Biochemist: The target is a DUF600 domain-containing protein from Actinomycetes, possibly just one domain of it, and the binder is a 64-residue minibinder.

Target sequence: MTLTPQEQSELLGEITTTLVGAAPQGWQRLIFDFMVVGKHVNLAFAGRLSDGSTRQVQAPREVSKPLSRLRRGMYAEGLGTWYSLELVIDPPDTYNARFNRDAEPPFRTPPAPEQYALDQERFPRTDENLPEWFRANL

Starting binder: SLNFDNVYERRPGVFVVGEEYDPERGKKLLWLDPKGMYLLLIYDKEGKLVYARAYRDMEEALKD

In silico complex, binder last:
Amino acid sequence: MTLTPQEQSELLGEITTTLVGAAPQGWQRLIFDFMVVGKHVNLAFAGRLSDGSTRQVQAPREVSKPLSRLRRGMYAEGLGTWYSLELVIDPPDTYNARFNRDAEPPFRTPPAPEQYALDQERFPRTDENLPEWFRANL
Amino acid sequence: SLNFDNVYERRPGVFVVGEEYDPERGKKLLWLDPKGMYLLLIYDKEGKLVYARAYRDMEEALKD
């Protein structure tokens, strides 16, 4: 279940390749934000073009499985897993990934109450490792 | 900062080309994979990956 550093990087590369395949022609930067608690997911995917404009992009459905594997594989006993990922991609396929384990993700729609309990059941944290914003919803 | 004095082959074709460990801040690894991609991995003090970046050019990787 726990991913090695190599497996983590392979999944990030797979996610990156999938997103690049959906990129608008002429893209200069892709920005992908993924937030999750339980089964509640908010995501945003956008491309910056050479003229400085930003275009919203529909993320391909194929990105869901490697993201789920990455999140599950980054679980550490008693420490949970991450709640959000920011992935910034520059041409042709280099990337910058940041994982958030502590801050409340800026969900556009709040997760239903049962999603917090579900996430704690799947990826338990000890009480001392629960962020206050998460604990407040249990 | 990354330490480049102890480059070693972890597996055939996979090199650790830089590493840094600080018990207060965590660990950084710079890998060179078999496809020639440099991979910077930054772990916190609990050993969890918090930042990953892929580069095609080692000089670019050194800026992080």

Where is the site?

Structural biologist: It spans the target's strand from Thr94 to Phe99, helical residues including Pro5, Gln6, Gln8 and Ser9, and loop residues including Leu79, Asp93 and Arg101. Every structure and effect on binding here is computed, not measured.

Biochemist: The starting binder has no reliably predicted placement, so its contacts are unknown. Does histidine in place of its Ala52, in strand 5, reduce predicted affinity?

Structural biologist: Yes, it reduces it, so the start remains the incumbent, our best design so far. Placement is still uncertain, and crowding by the larger ring is only a guess.

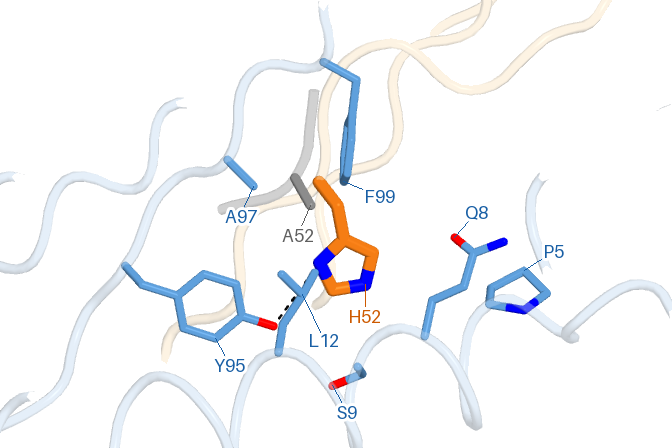
Histidine (orange) in place of binder Ala52 (gray), with target residues in blue, including Tyr95, Ala97 and Phe99. These views use one predicted model apiece and draw its polar contacts as dashes; the discussion ignores those that don't recur across predictions.

Biochemist: Is tryptophan in place of Leu49, in a binder loop, bad news for binding?

Structural biologist: No, the prediction is about neutral, and leucine stays. The binder still has no dependable position from which to read contacts.

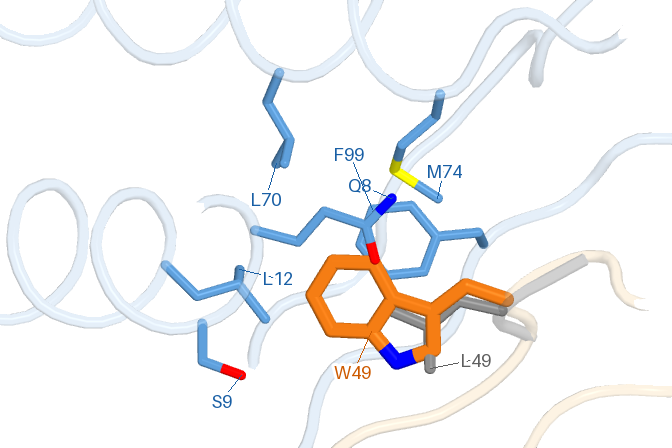
Tryptophan in place of binder Leu49, with target Gln8, Met74 and Phe99.

Biochemist: Take glycine in place of Tyr43 in binder strand 4, phenylalanine in place of Leu49, and histidine in place of Arg53 in strand 5. Is that variant worse than the incumbent?

Structural biologist: Yes, it is predicted to be worse, and all three are dropped. With simultaneous mutations and no settled placement, I cannot blame any one.

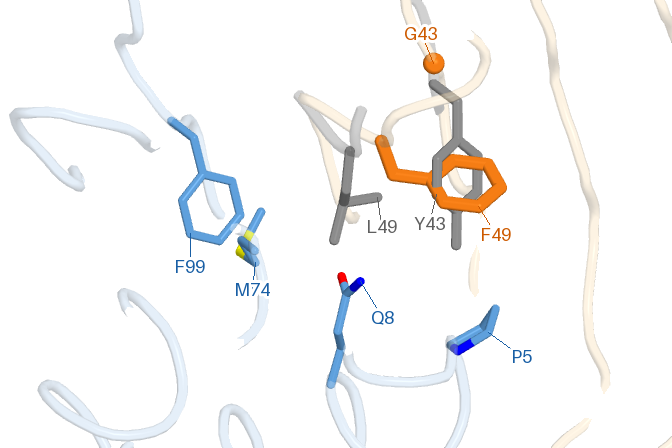
Phenylalanine in place of binder Leu49 and glycine in place of Tyr43, with target Pro5, Gln8, Met74 and Phe99.

Biochemist: Does tryptophan in place of the binder's loop residue Lys48 reduce affinity?

Structural biologist: No, predicted affinity stays about the same, as does the uncertainty over where the binder sits. The incumbent stands.

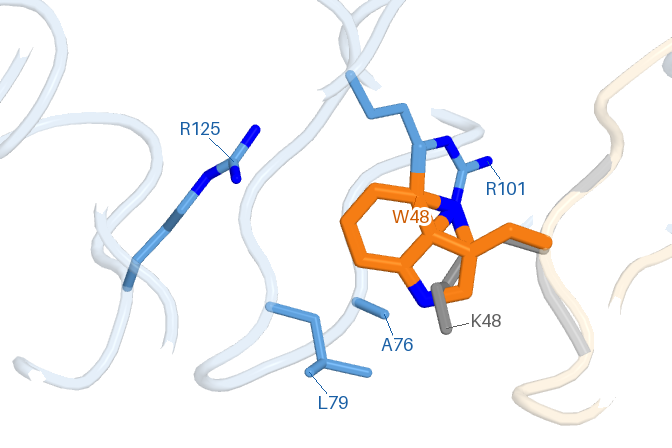
Tryptophan in place of binder Lys48, with target Ala76, Leu79 and Arg101.

Biochemist: Is glutamine in place of that same Lys48 bad news?

Structural biologist: No, good news: predicted binding rises, and this becomes the incumbent. The binder now has a credible placement, with Gln48 resting against target Leu79 and Arg101 and hydrogen bonding to the latter. A neutral amide plausibly suits an arginine that would repel lysine. Tryptophan also removes the charge without helping, so the hydrogen bond may be what matters.

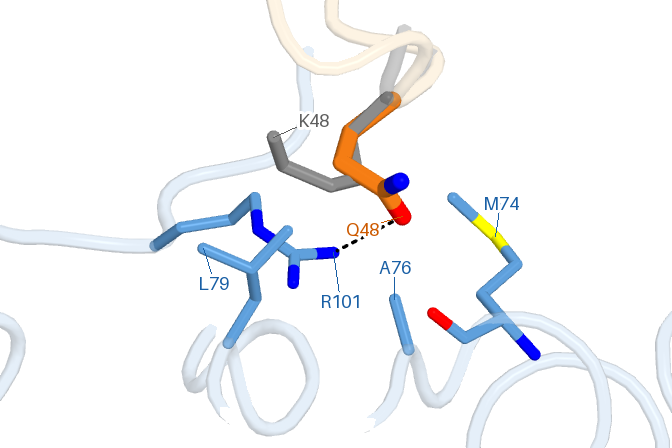
Glutamine in place of binder Lys48, with target Leu79 and Arg101.

Biochemist: Binder Met37, in strand 4, only grazes target Asp93 and Thr94. Is a variant with tyrosine in its place worse than the incumbent?

Structural biologist: Yes, its modelled binding is worse, so methionine stays. Tyrosine touches and hydrogen bonds to Asp93, but binder Arg11 loses contact with target Gln6. Accommodating the ring may shift the binder at a cost elsewhere.

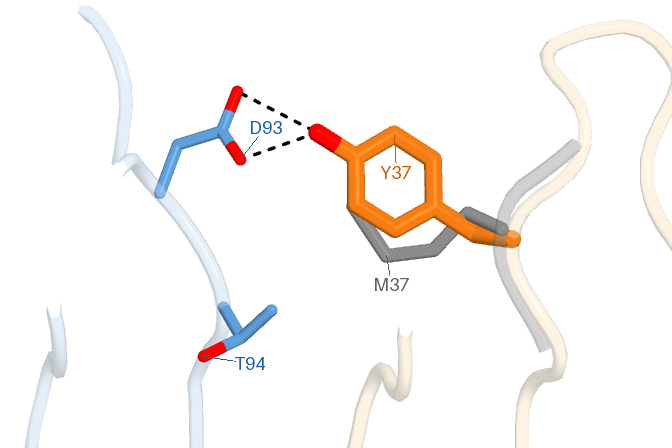
Tyrosine in place of binder Met37, with target Asp93 and Thr94.

Biochemist: Binder Tyr43 lies against target Pro5 and hydrogen bonds to Gln8. Does glutamate in place of Tyr43 reduce affinity?

Structural biologist: Yes, predicted affinity falls, and tyrosine stays. The placement becomes uncertain again, perhaps because a carboxylate is a poor substitute for a ring beside nonpolar proline.

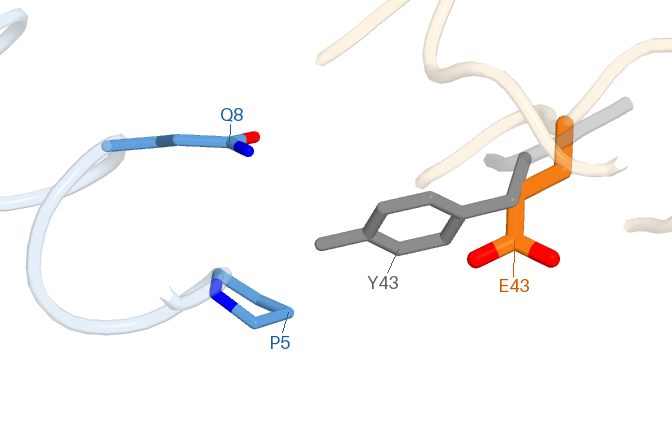
Glutamate in place of binder Tyr43, with target Pro5 and Gln8.

Biochemist: In binder strand 5, Tyr51 contacts target Asn96 and Arg98, hydrogen bonding to Asn96. Is glutamate in place of Tyr51 bad news?

Structural biologist: No, computed binding improves, and the mutation is kept. Glutamate preserves those contacts and adds a salt bridge to Arg98, the likely source of the gain. Meanwhile, binder Tyr55 gains contact with target Thr94 and Tyr95, while binder Tyr43 lets go of Pro5 and Gln8.

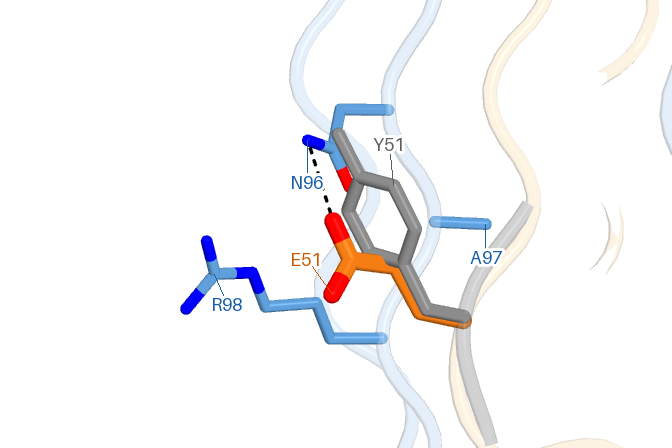
Glutamate in place of binder Tyr51, with target Asn96 and Arg98.

Biochemist: The binder's loop residue Glu46 leans on target Leu79. Is asparagine in its place worse than the incumbent?

Structural biologist: No, it is predicted to be roughly equivalent, and is not adopted. Asparagine also reaches Leu79, suggesting that this contact needs no charge.

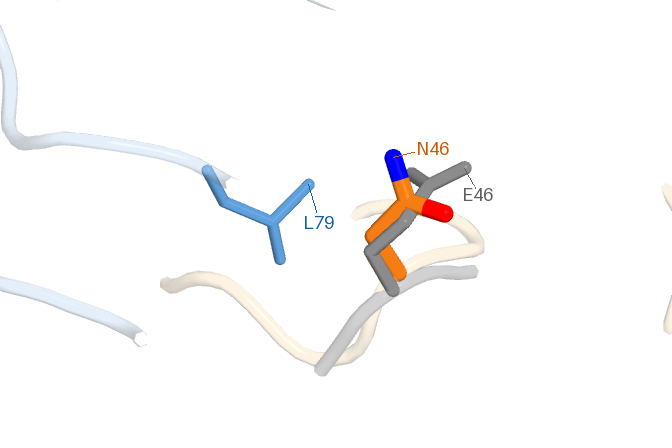
Asparagine in place of binder Glu46, with target Leu79.

Biochemist: Binder Leu39, in strand 4, sits against target Ser9. Does valine in place of Leu39 reduce affinity?

Structural biologist: No, expected affinity is little changed, so the incumbent holds. Valine only brushes target Ser9 and Tyr95. Binder Arg11 gains a salt bridge to target Glu10, and binder Leu29 and Leu41 meet Pro5, but binder Arg53 and Tyr55 lose target Asn96 and Tyr95, respectively. Gains on the helix may offset losses on the strand.

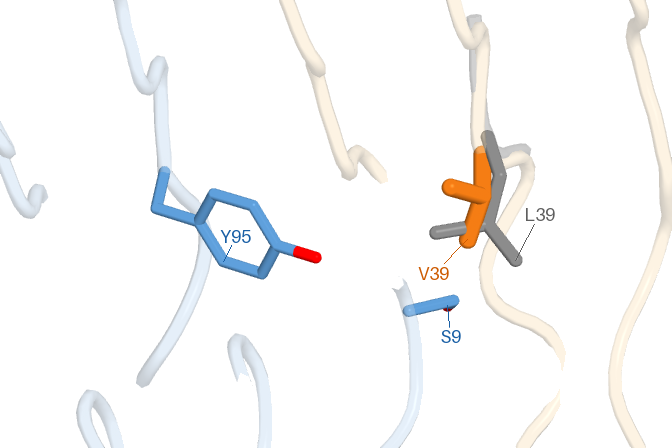
Valine in place of binder Leu39, with target Ser9 and Tyr95.

Biochemist: In binder strand 5, Arg53 touches target Asn96, and Tyr55 touches Thr94 and Tyr95. In the following loop, Arg56 forms a salt bridge with target Asp93. Is it bad news to put tyrosine in place of Arg53, phenylalanine in place of Tyr55 and lysine in place of Arg56?

Structural biologist: Yes, predicted binding suffers greatly, and the set is dropped. Tyr53 still meets Asn96, but Phe55 scarcely reaches Thr94, and Lys56 lies against target Pro92 without the salt bridge. Binder Glu51 also loses Asn96, although binder Leu41 gains Pro5 and Tyr43 regains its bond to Gln8. A loosened hold along the target strand probably explains the drop, but no single mutation can be blamed.

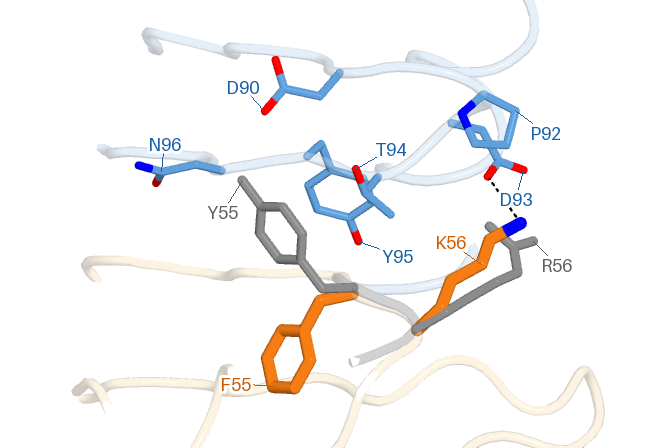
Lysine in place of binder Arg56 and phenylalanine in place of Tyr55, with target Pro92, Asp93, Thr94 and Tyr95.

Biochemist: Binder Arg10, in strand 1, makes no consistent target contact. Is isoleucine in its place worse than the incumbent?

Structural biologist: No, it is predicted to bind better and is carried forward. Isoleucine has no lasting contact either, so the contacts do not explain this. Its preference for strands might steady the fold.

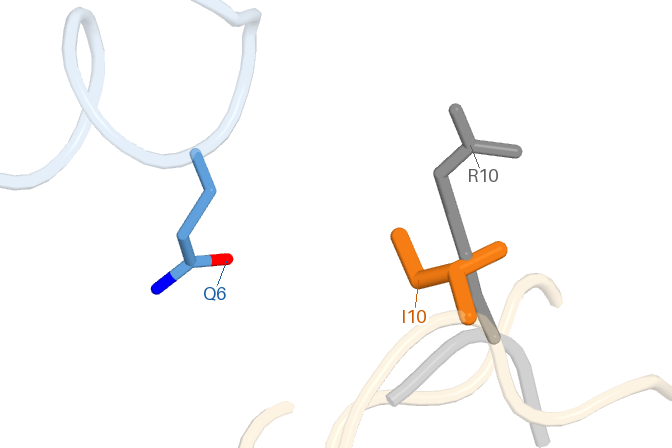
Isoleucine in place of binder Arg10, with target Gln6.

Biochemist: Binder Trp31, in strand 3, presses against target Pro5 and Gln6. Does leucine in place of Trp31 reduce affinity?

Structural biologist: No, it raises predicted affinity, giving a new incumbent. Leucine only skims target Gln6 and Ser9, but binder Val14 now meets Gln6, and binder Leu29 and Leu41 meet Pro5. Removing the bulky ring may let its neighbours approach the helix.

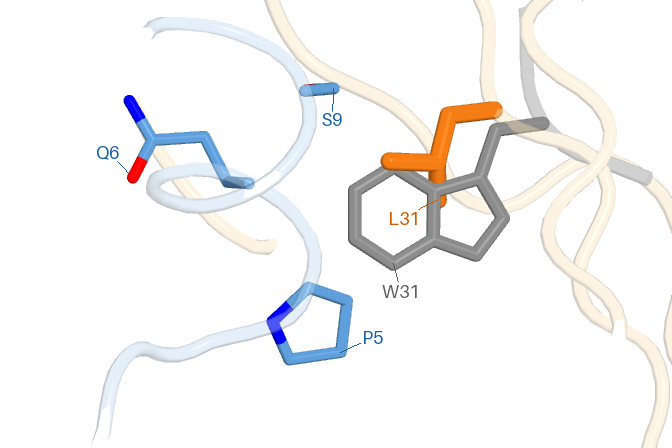
Leucine in place of binder Trp31, with target Pro5, Gln6 and Ser9.

Biochemist: Binder Leu39 still touches target Ser9. Is glutamine in its place bad news?

Structural biologist: No, it is neutral news in the prediction, and the incumbent stands. Glutamine hydrogen bonds to Ser9, which may merely repay the lost packing and the cost of taking an amide out of water.

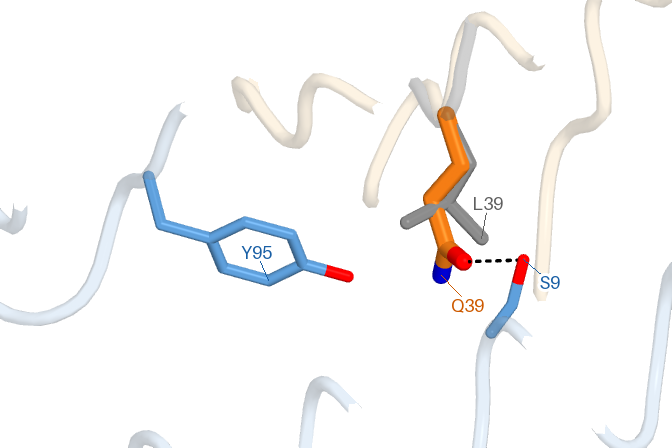
Glutamine in place of binder Leu39, with target Ser9 and Tyr95.

Biochemist: Binder Arg11, in strand 1, contacts target Gln6, while Leu39 meets Ser9 and Tyr55 meets Thr94 and Tyr95. With histidine in place of Arg11, valine in place of Leu39 and serine in place of Tyr55, is the variant worse than the incumbent?

Structural biologist: No, its computed binding is better, and all three are kept. His11 and Val39 retain the Gln6 and Ser9 contacts, while Ser55 touches Thr94 and hydrogen bonds to it. That bond may help, but the credit cannot be divided. Only valine appears alone, and it is neutral in an earlier incumbent.

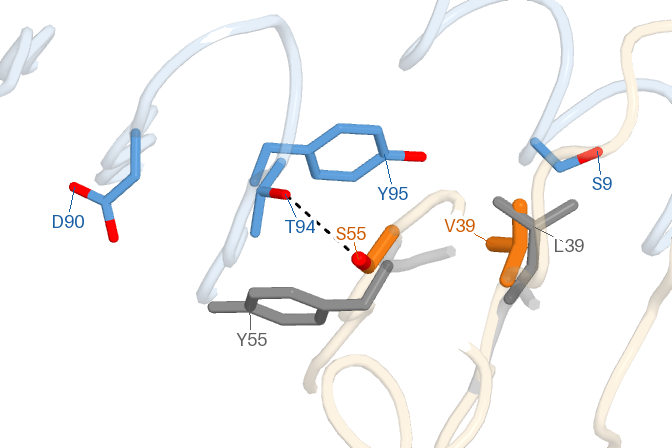
Serine in place of binder Tyr55 and valine in place of Leu39, with target Ser9, Thr94 and Tyr95.

Biochemist: Binder Ala54, in strand 5, nestles against target Tyr95, and their backbones share a hydrogen bond. Does serine in place of Ala54 reduce affinity?

Structural biologist: No, modelled affinity is about the same, and alanine stays. Serine keeps both interactions, so its hydroxyl seems to add little. Binder Ser55 loses its contact and bond with target Thr94, which cautions against calling that bond essential.

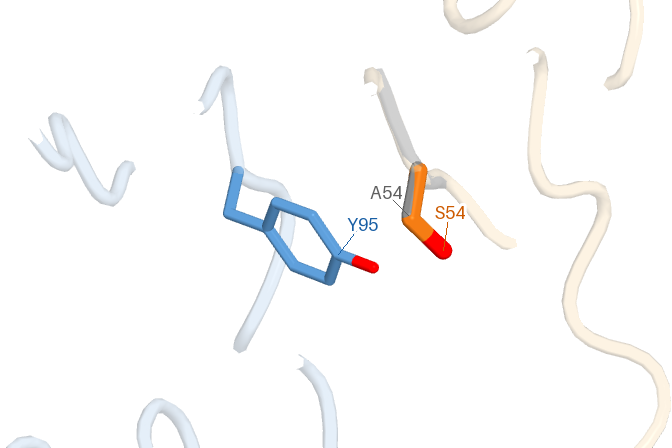
Serine in place of binder Ala54, with target Tyr95.

Biochemist: Which design comes out best overall?

Structural biologist: The one carrying Ile10, His11, Leu31, Val39, Gln48, Glu51 and Ser55. It is predicted to bind far better than the start, with a confidently modelled interface.

Final binder: SLNFDNVYEIHPGVFVVGEEYDPERGKKLLLLDPKGMYVLLIYDKEGQLVEARASRDMEEALKD

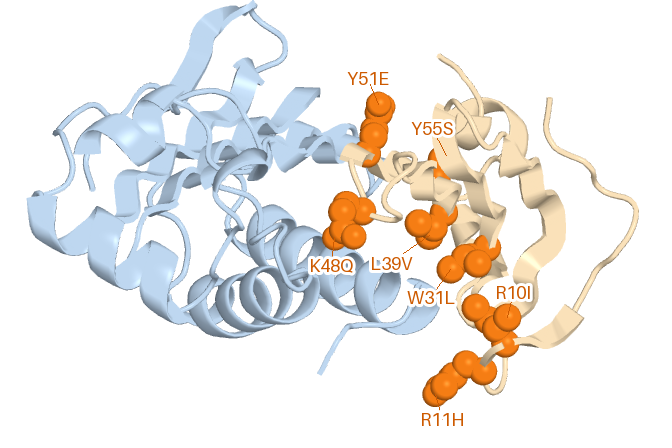
The final complex, with the target pale blue, the binder pale orange and side chains that differ from the start as orange spheres.

Biochemist: So what does this target want from a binder?

Structural biologist: The predictions favor a paired strand, with the backbones of binder Val50, Ala52 and Ala54 bonded to target Phe99, Ala97 and Tyr95. Around it they favor complementary polar side chains: an amide at binder position 48 for target Arg101, a carboxylate at 51 for Arg98, and probably arginine at 56 for Asp93. Serine fits at 55, beside target Thr94.

Against the helices, they favor moderately sized nonpolar groups. Binder Leu29, Leu31 and Leu41 gather around target Pro5, binder Val14 joins His11 at Gln6, and binder Leu49 meets target Gln8, Met74 and Phe99. Binder Tyr43 adds a hydrogen bond to Gln8, while positions 39 and 46 tolerate some variation.

In the binder, they disfavor tryptophan at 31, tyrosine at 37, glutamate at 43, lysine at 48, histidine at 52, and the combination of Tyr53, Phe55 and Lys56. An added hydrogen bond does not guarantee better predicted binding, so weigh each against what the rest of the interface loses.